Side-chain swaps in a nanobody against an Alba-like protein

A lone phenylalanine was the only aromatic residue at the site examined here, among aliphatic, polar and charged neighbours. The target was a DNA/RNA-binding Alba-like domain-containing protein from candidate division MSBL1, and the binder was a nanobody (VHH). All structures were predictions, and each outcome came from scoring a modelled interface, with nothing measured.

Target sequence: MEEIRIGEKSKGEYISAVLWAFRNSHDSVVVAGLGTRISKSFDIVGEVVETLDNVEKKNSETFEKEGVPGIRITLSKREVEK

Starting nanobody: QVQLVESGGGSVQAGGSLRLSCAASGRTSSLKVMAWFRQAPGKERENVAVILLRLGLPYYAESVKGRFTISRDNAKNTVYLQMNSLKPEDTAVYYCAAADRVTDGFFSEDLFDYWGQGTQVTVSS

The two are predicted to dock like this:
């Protein structure tokens, strides 16, 4: 499972990385954001699911790293609809 | 429902440049993606570049990265392909394509429902 950790790059660069991961035969991608990057992570996920008609958000899980909250958002391809 | 018209093809010597244009008309507000494909004689049609229209995000075939640039005109639903440092192997009929949906197969012909007539690009050595 490919994981993309959200940092200082532009939203567009992360969106492209997610799209490329799905194009390279990954069936699922995790978008992960720590602290102030949680909202950016949701923005990126929202844009990906708006862009790719065959990808959906499966779940999101909170985590903590050194006292800082984070989010891991799992995106997957839809199996049945092509 | 959507019509695509290419222009800008022609003949140049290796190392030269050409700029292709693709004007979309009709029900263009639903378009999500536009692309350039090319087909050399005896070969399968292949993706050259894709632009996701919402954010203007470009993607390129490896063979053209650094030489070709896909862009769009925000006002007119026109997409451009700037082709620099042209090589004889770039010789092909270039097609504009568009779709109102995007999947992980966004470089595949199967995604694209709307196609232009094609424009010839010939690069001589």
């Amino acid at each position: 499972m490919e994981e993309i950790r959200i940092g200082e790059k532009s939203k567009g660069e992360y969106i492209s990385a997610v799209l490329w991961a799905f194009r390279n035969s990954h069936d699922s991608v995790v978008v992960a954001g720590l602290g102030t990057r949680i909202s950016k992570s949701f923005d990126i996920v929202g844009e990906v699911v708006e862009t790719l008609d065959n990808v959906e958000k499966k779940n999101s899980e909170t985590f903590e790293k050194e006292g800082v909250p984070g989010i891991r958002i799992t995106l997957s391809k839809r199996e049945v609809e092509k | 429902q959507v019509q695509l018209v290419e222009s800008g093809g022609g003949s140049v010597q290796a190392g030269g440049s050409l700029r292709l244009s693709c004007a979309a008309s009709g029900r263009t507000s639903s378009l999500k993606v536009m692309a350039w494909f090319r087909q050399a004689p005896g070969k399968e049609r292949e993706n050259v570049a894709v632009i996701l229209l919402r954010l203007g995000l470009p993607y390129y075939a490896e063979s053209v990265k650094g030489r070709f640039t896909i862009s769009r005109d925000n006002a007119k639903n026109t997409v451009y392909l700037q082709m620099n440092s042209l090589k004889p192997e770039d010789t092909a009929v270039y097609y504009c394509a568009a779709a109102d949906r995007v999947t992980d197969g966004f470089f595949s012909e199967d995604l694209f429902d709307y196609w232009g007539q094609g424009t010839q690009v010939t690069v001589s050595s």

Numbering ran sequentially along each chain rather than following an antibody scheme. Each mutant was built on, and compared with, the best design so far, called the baseline. The first baseline had no reliable predicted binding mode.

The first mutant had alanine in place of Val102 and phenylalanine in place of Asp104, both in the binder's CDR3, and it ranked lower. Neither it nor the starting design could be placed on the target with confidence, so no contacts explained the difference. The starting design remained the baseline.

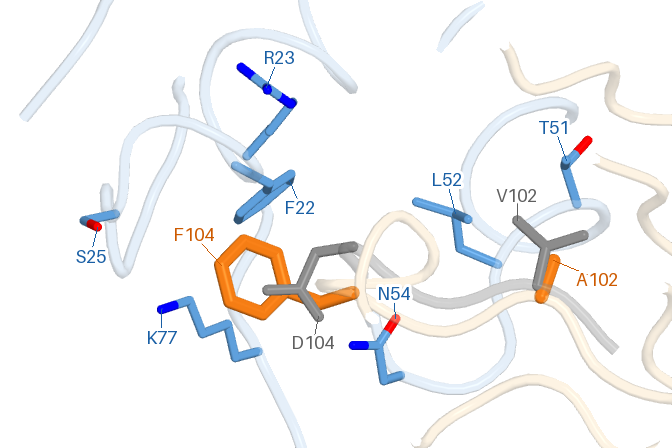
Phenylalanine in place of Asp104 and alanine in place of Val102 near target Phe22, Arg23 and Asn54, with old side chains gray, new ones orange and target residues blue. Only one of the repeated predictions is pictured each time, with dashes for its possible hydrogen bonds; the text follows the consensus of the predictions, so the two can differ.

Methionine in place of Arg101 and glutamate in place of Asp104, both in CDR3, gave a large predicted gain. A well-defined complex appeared, with Met101 against target Asp53 and Val80. Glu104 lay against target Phe22, Arg23 and Lys77, formed a salt bridge with that lysine, and hydrogen-bonded to target Asn54 and, through its backbone, to Arg23. The longer acid plausibly suited this basic patch, although the credit could not be divided. Both swaps entered the baseline.

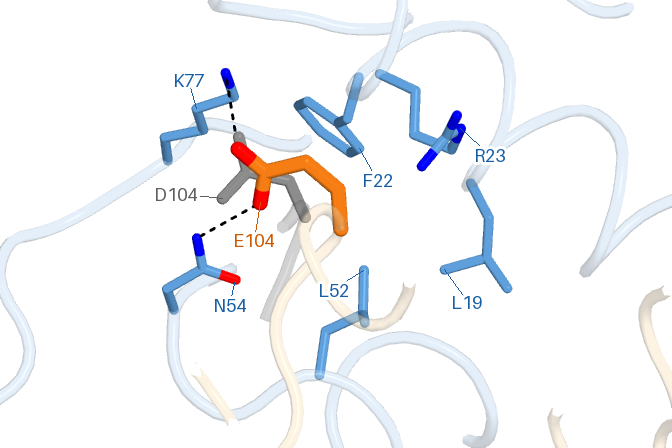
Glutamate in place of Asp104, with target Phe22, Arg23, Asn54 and Lys77.

Tyrosine in place of both Thr103 and Phe106 in CDR3 was predicted to be strongly deleterious. Thr103 had rested on target Asn54 and Phe106 on target Leu19, whereas the mutant had no dependable placement. A bulky ring at 103 may have crowded the loop, or a hydroxyl at 106 may have suited the leucine poorly. Neither swap was kept.

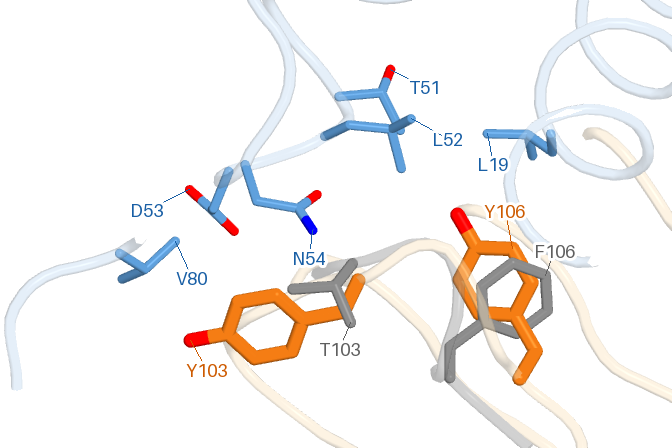
Tyrosine in place of Thr103 and Phe106, with target Leu19, Asp53 and Asn54.

With methionine in place of Leu57 in CDR2 and phenylalanine in place of Met101 in CDR3, the next mutant was superior by the score. Met57 touched target Ile15 as the leucine had. Phe101 retained target Asp53 and Val80 and also reached Lys82, suggesting that a broad ring covered this loop surface better. Both swaps were carried forward.

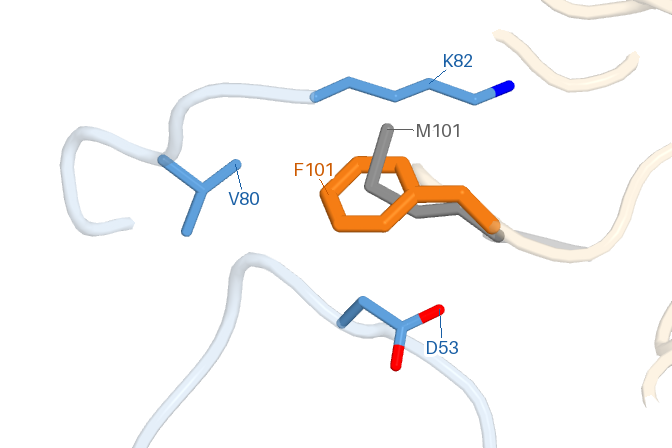
Phenylalanine in place of Met101, with target Asp53, Val80 and Lys82.

Three CDR3 swaps followed: leucine in place of Phe106, glutamate in place of Asp110 and tyrosine in place of Phe112. The mutant ranked higher and became the baseline. Leu106 preserved the nonpolar contact with target Leu19, while positions 110 and 112 had no consistent partner on the target before or after. The contacts left this gain unexplained.

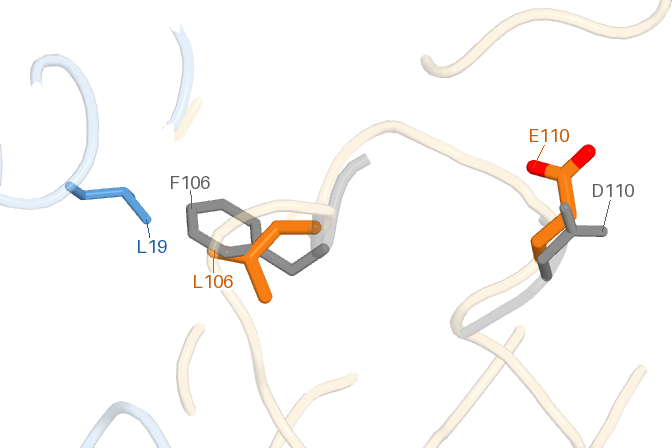
Leucine in place of Phe106 and glutamate in place of Asp110, with target Leu19.

Arginine in place of Lys32 in CDR1, with glycine in place of Val102 in CDR3, produced a large predicted loss. Lys32 had formed a salt bridge with target Asp53, and the Val102 main chain had hydrogen-bonded to that same residue. The mutant's position became uncertain. Arginine's larger head group may have fitted poorly, and glycine may have loosened the loop. The baseline stood.

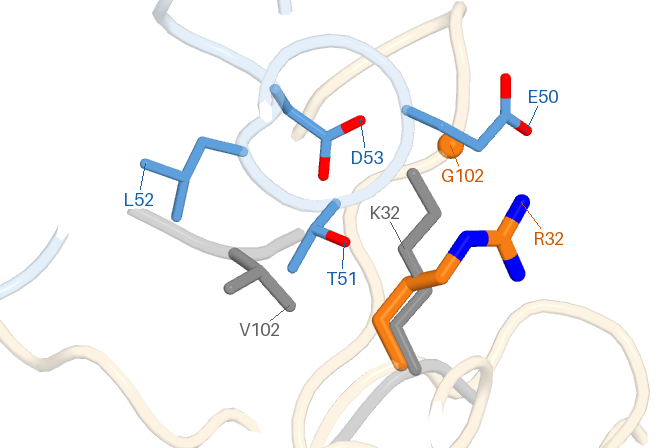
Arginine in place of Lys32 and glycine in place of Val102, laid onto the earlier pose beside target Thr51 and Asp53.

A mutant with isoleucine in place of Leu52 and serine in place of Leu55 in CDR2, plus tryptophan in place of Phe107 in CDR3, was expected to be a weaker binder. Ile52 stayed on target Thr51, but the short Ser55 only grazed target Glu47. Trp107 kept target Arg23 and added Leu19, and binder Val102 met target Thr51. However, binder Met57, Tyr59 and Leu106 lost their contacts with target Ile15, Ser16 and Leu19, respectively. These losses along one helix probably outweighed the additions, and the mutant was dropped.

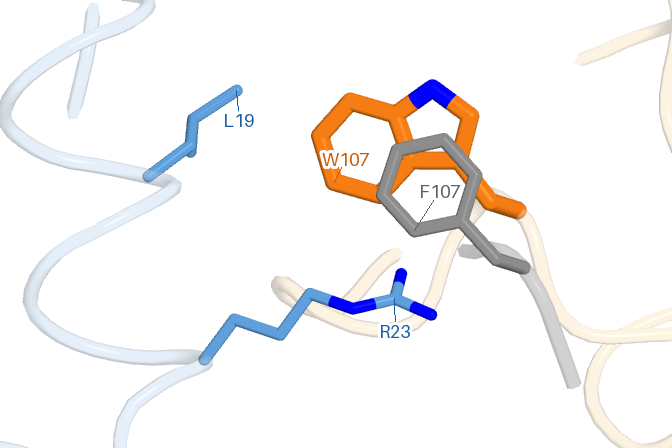
Tryptophan in place of Phe107, with target Leu19 and Arg23.

Tyrosine in place of Arg54 in CDR2, with leucine in place of Phe101 and glutamine in place of Val102 in CDR3, ranked far lower and was discarded. No reliable complex was modelled. Binder Arg54 had formed a salt bridge with target Glu47 and lain against Glu50, so removing its charge was one plausible cause. The other swaps altered both CDR3 residues that met target Asp53 and may also have contributed.

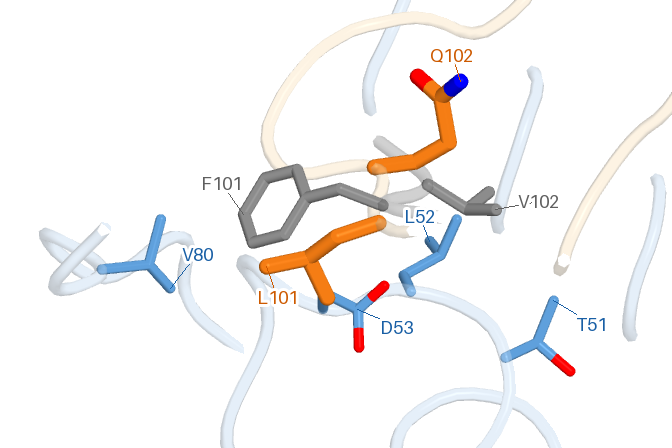
Glutamine in place of Val102 and leucine in place of Phe101, laid onto the earlier pose beside target Asp53 and Val80.

Phenylalanine in place of Leu52 and tyrosine in place of Met57 in CDR2, with leucine in place of Val102 in CDR3, proved far inferior by the score. The original residues had met target Thr51, Ile15 and Asp53, respectively, but the mutant lacked a settled position. Every swap added bulk, which this part of the interface may have been unable to accommodate. None was retained.

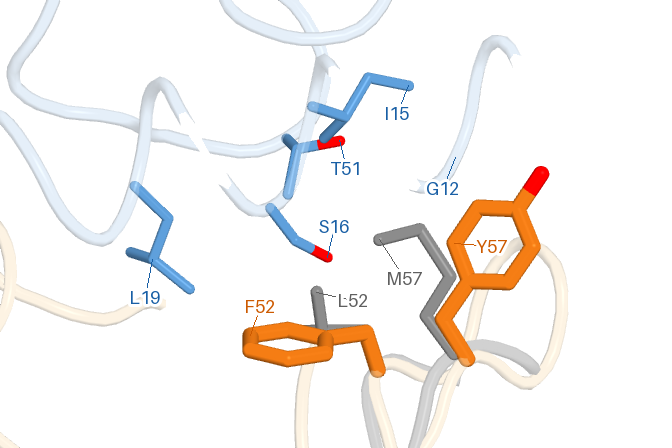
Tyrosine in place of Met57 and phenylalanine in place of Leu52, laid onto the earlier pose beside target Ile15 and Thr51.

Arginine in place of Phe101 and aspartate in place of Glu104 restored two starting CDR3 residues, and the result was a predicted loss. Arg101 made only glancing contact with target Asp53 and Val80. Asp104 kept target Phe22, the Asn54 hydrogen bond and the Lys77 salt bridge, but no longer reached Arg23. Binder Lys32 also stopped packing against target Asp53. Thinner packing probably mattered, and the baseline was unchanged.

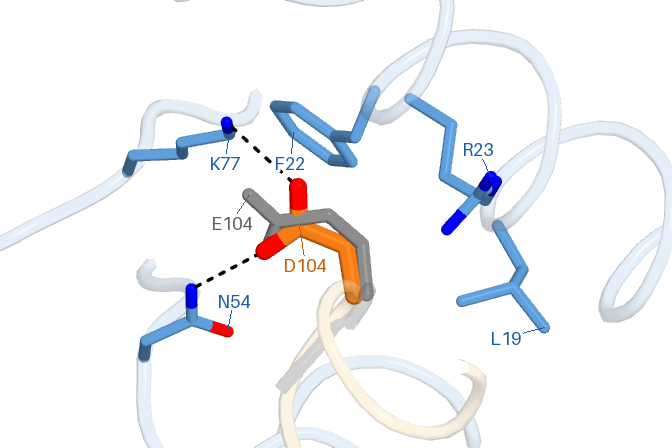
Aspartate in place of Glu104, with target Phe22, Arg23, Asn54 and Lys77.

In CDR2, isoleucine in place of Leu55 and valine in place of Tyr59 were together predicted to be deleterious. Position 55 moved from target Glu47 to Ile15. Tyr59 had hydrogen-bonded to target Ser16 and covered Ser16 and Leu19, whereas valine, shorter and without a hydroxyl, only brushed Leu19. That missing reach was a likely cost, and both swaps were set aside.

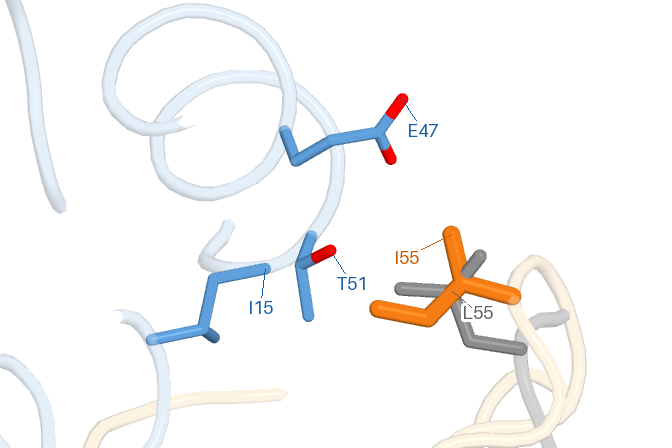
Isoleucine in place of Leu55, with target Ile15, Glu47 and Thr51.

Serine in place of Asp100 and glutamate in place of Gly105, both in CDR3, yielded what was expected to be a stronger binder. Position 100 scarcely met target Asp53 in either form, and position 105 had no stable target contact. Binder Lys32, however, now lay against target Thr51 and hydrogen-bonded to its backbone. The effect seemed indirect, perhaps through removal of a negative charge near target Asp53 or a stiffer loop. This mutant became the baseline.

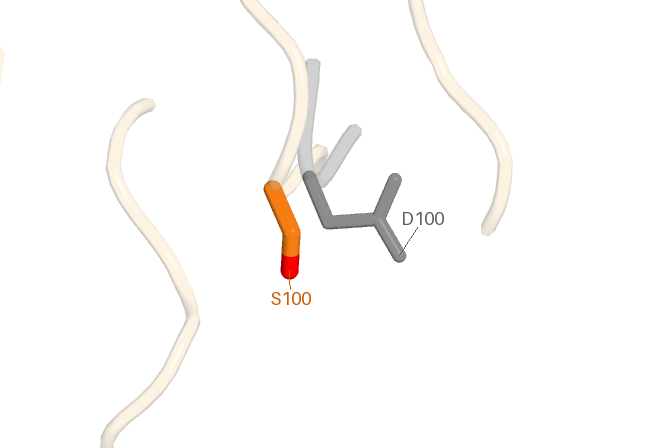
Serine in place of Asp100, with no target residue close enough to be drawn.

The mutant with arginine in place of Phe101 and histidine in place of Glu104 ranked far lower. Arg101 lost target Lys82 and hardly engaged Asp53 or Val80. His104 lay against target Phe22, Arg23 and Lys77 and kept the Asn54 hydrogen bond, but the salt bridge was gone. Binder Lys32 also lost its hold on target Glu50 and Thr51. The steeper fall than with the earlier arginine and aspartate pair suggested that negative charge mattered at 104, though the baselines differed. Neither swap was adopted.

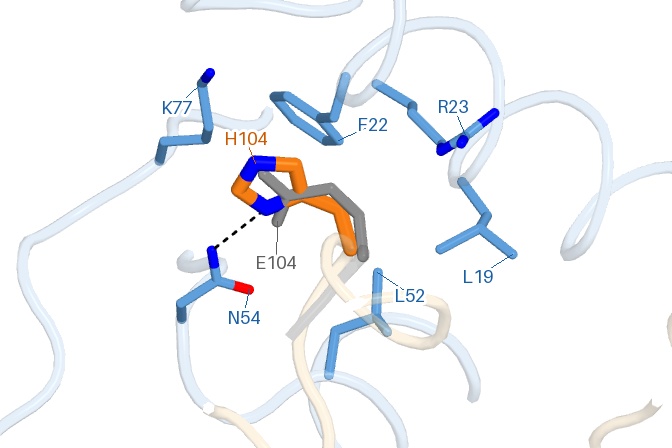
Histidine in place of Glu104, with target Phe22, Arg23, Asn54 and Lys77.

Valine in place of Tyr59 in CDR2 and glycine in place of Val102 in CDR3 gave a predicted loss and were not kept. Val59 touched target Ser16 but could not hydrogen-bond to it. Gly102 preserved the main-chain bonds to target Asp53, so glycine alone probably did not explain the earlier collapse with Arg32. The interface also shifted: binder Leu52 traded target Thr51 for Ile15 and Glu47, and binder Met57 reached target Lys11. Binder Lys32 lost its bond to target Thr51, and binder Phe107 left target Arg23.

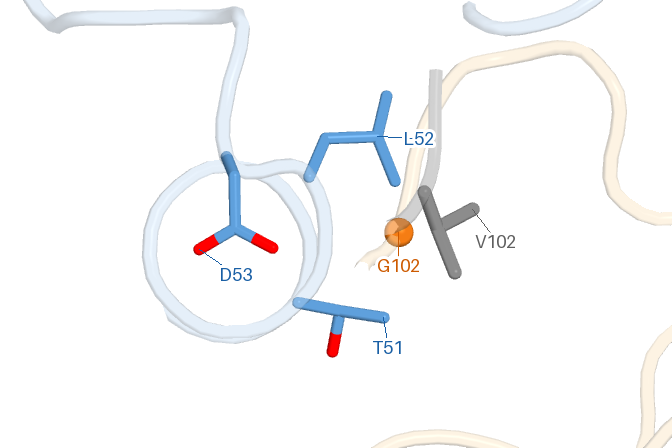
Glycine in place of Val102, with target Thr51, Leu52 and Asp53.

Isoleucine in place of Phe101, tyrosine in place of Glu104 and methionine in place of Phe107 made a CDR3 mutant that was inferior by the score. Ile101 fell short of target Lys82, and Met107 only skimmed target Arg23. Tyr104 spread over target Phe22, Arg23, Asn54, Val55 and Lys77, but without the hydrogen bond or salt bridge. Binder Lys32 again released target Glu50 and Thr51. Wider packing apparently did not offset these losses, and the baseline held.

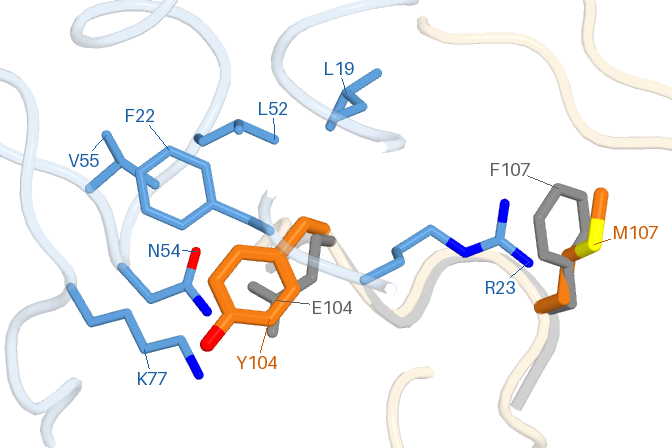
Tyrosine in place of Glu104 and methionine in place of Phe107, with target Phe22, Arg23 and Lys77.

Isoleucine in place of Phe101, paired with aspartate in place of Glu104, was predicted to be deleterious. Ile101 matched the ring's partners here, target Asp53, Val80 and Lys82. Asp104 kept the polar links to target Asn54 and Lys77, but a backbone hydrogen bond replaced the packing on Arg23. Binder Lys32 lost target Glu50 and Thr51, so even conservative CDR3 swaps seemed to disturb CDR1. The mutant was not carried forward.

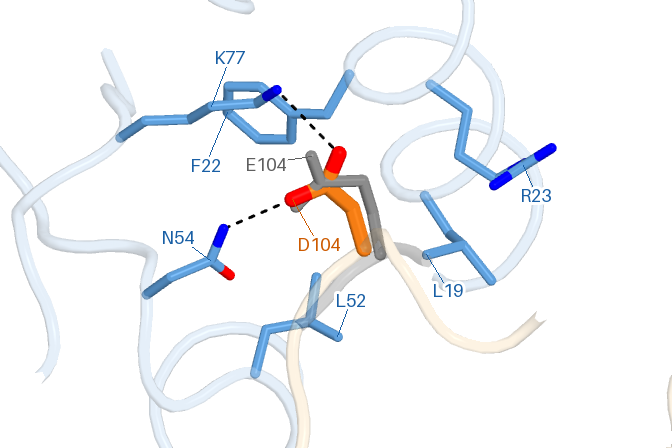
Aspartate in place of Glu104, with target Leu19, Phe22, Arg23 and Lys77.

A large predicted loss came with aspartate in place of Leu52 and isoleucine in place of Leu55 in CDR2. The leucines had rested on target Thr51 and Glu47, respectively, and the mutant could not be placed reliably. Because an earlier complex had survived Ile55, suspicion fell on Asp52, which brought negative charge toward an already acidic helix. The baseline kept both leucines.

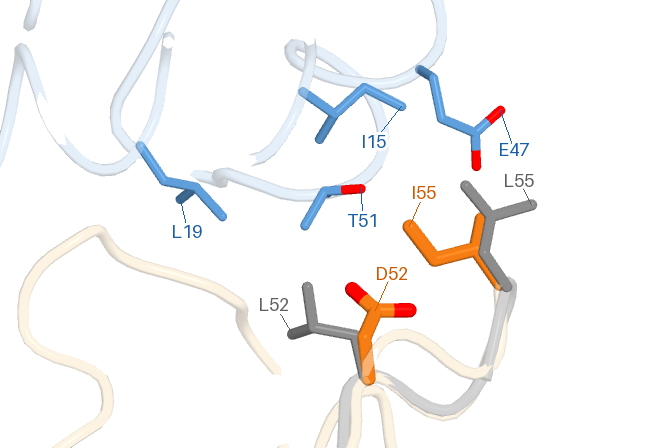
Aspartate in place of Leu52 and isoleucine in place of Leu55, laid onto the earlier pose beside target Glu47 and Thr51.

Lysine in place of Arg54 and valine in place of Tyr59 in CDR2, with serine in place of Asp113 in CDR3, ranked lower. Lys54 formed salt bridges with target Glu47 and Glu50, preserving the charge match. Val59 lost the hydrogen bond to target Ser16, Ser113 lost the salt bridge to target Lys82, and binder Met57 slid from target Gly12 to Ser16. The missing polar links were the likelier cost, and no swap was retained.

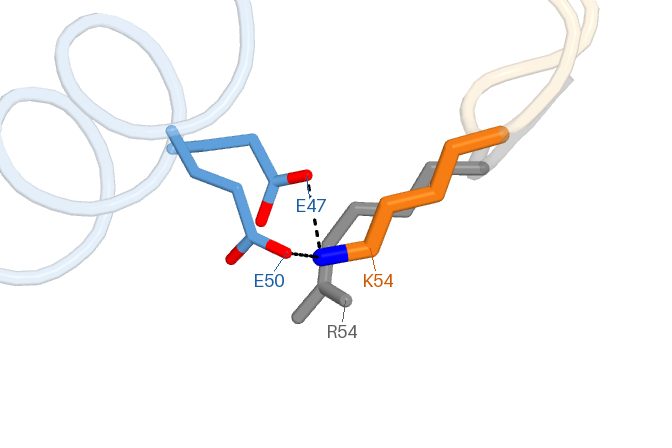
Lysine in place of Arg54, with target Glu47 and Glu50.

With histidine in place of Tyr59 in CDR2 and lysine in place of Glu104 in CDR3, the mutant was expected to be a much weaker binder. Tyr59 had bonded to target Ser16, and Glu104 to target Asn54 and Lys77, but no trustworthy complex remained. Reversing the charge beside target Lys77 and Arg23 probably caused repulsion, although the histidine may have contributed. The baseline stayed.

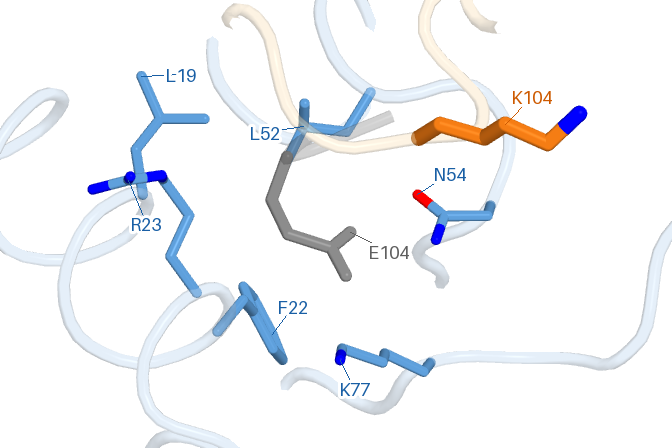
Lysine in place of Glu104, laid onto the earlier pose beside target Phe22, Arg23 and Lys77.

The best design overall carried Met57, Ser100, Phe101, Glu104, Glu105, Leu106, Glu110 and Tyr112. It ranked far higher than the start and had a confidently predicted interface.

Final nanobody: QVQLVESGGGSVQAGGSLRLSCAASGRTSSLKVMAWFRQAPGKERENVAVILLRLGMPYYAESVKGRFTISRDNAKNTVYLQMNSLKPEDTAVYYCAAASFVTEELFSEELYDYWGQGTQVTVSS

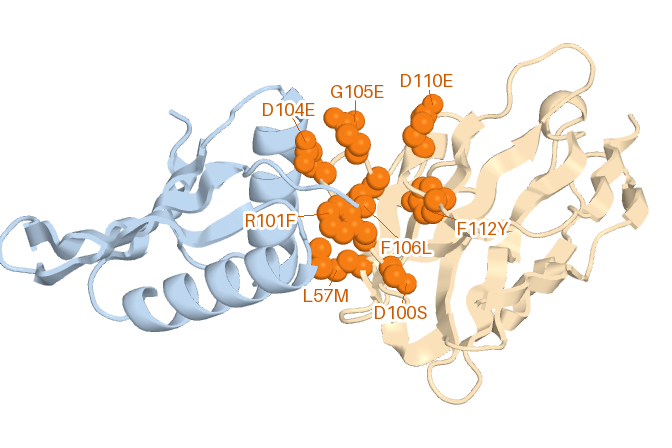
The whole final complex, with the target pale blue, the binder pale orange and side chains that differ from the start as orange spheres.

Because every mutant combined swaps, each single-position preference remained an inference. In CDR3, the predictions favored glutamate at 104, long enough to lie along target Phe22 and Arg23 while bonding to Asn54 and Lys77. They favored phenylalanine at 101, over target Asp53, Val80 and Lys82, and at 107, against target Arg23. Compact Val102 and Thr103 followed the target's Asp53 and Asn54, while the Leu111 backbone and the Asp113 carboxylate held target Lys82.

In CDR1 and CDR2, the predictions favored positive charge facing the target's acids: Lys32 at target Asp53 and the backbone of Glu50 and Thr51, and Arg54 at target Glu47 and Glu50. Medium-sized nonpolar side chains at binder 52, 55 and 57 covered target Thr51, Glu47, Gly12 and Ile15, and Tyr59 supplied a hydrogen bond to target Ser16. The changes to avoid, on these predictions, were loss or reversal of the charge at 104, arginine at 101, an acid at 52, valine at 59, and added bulk at 52, 102 or 103.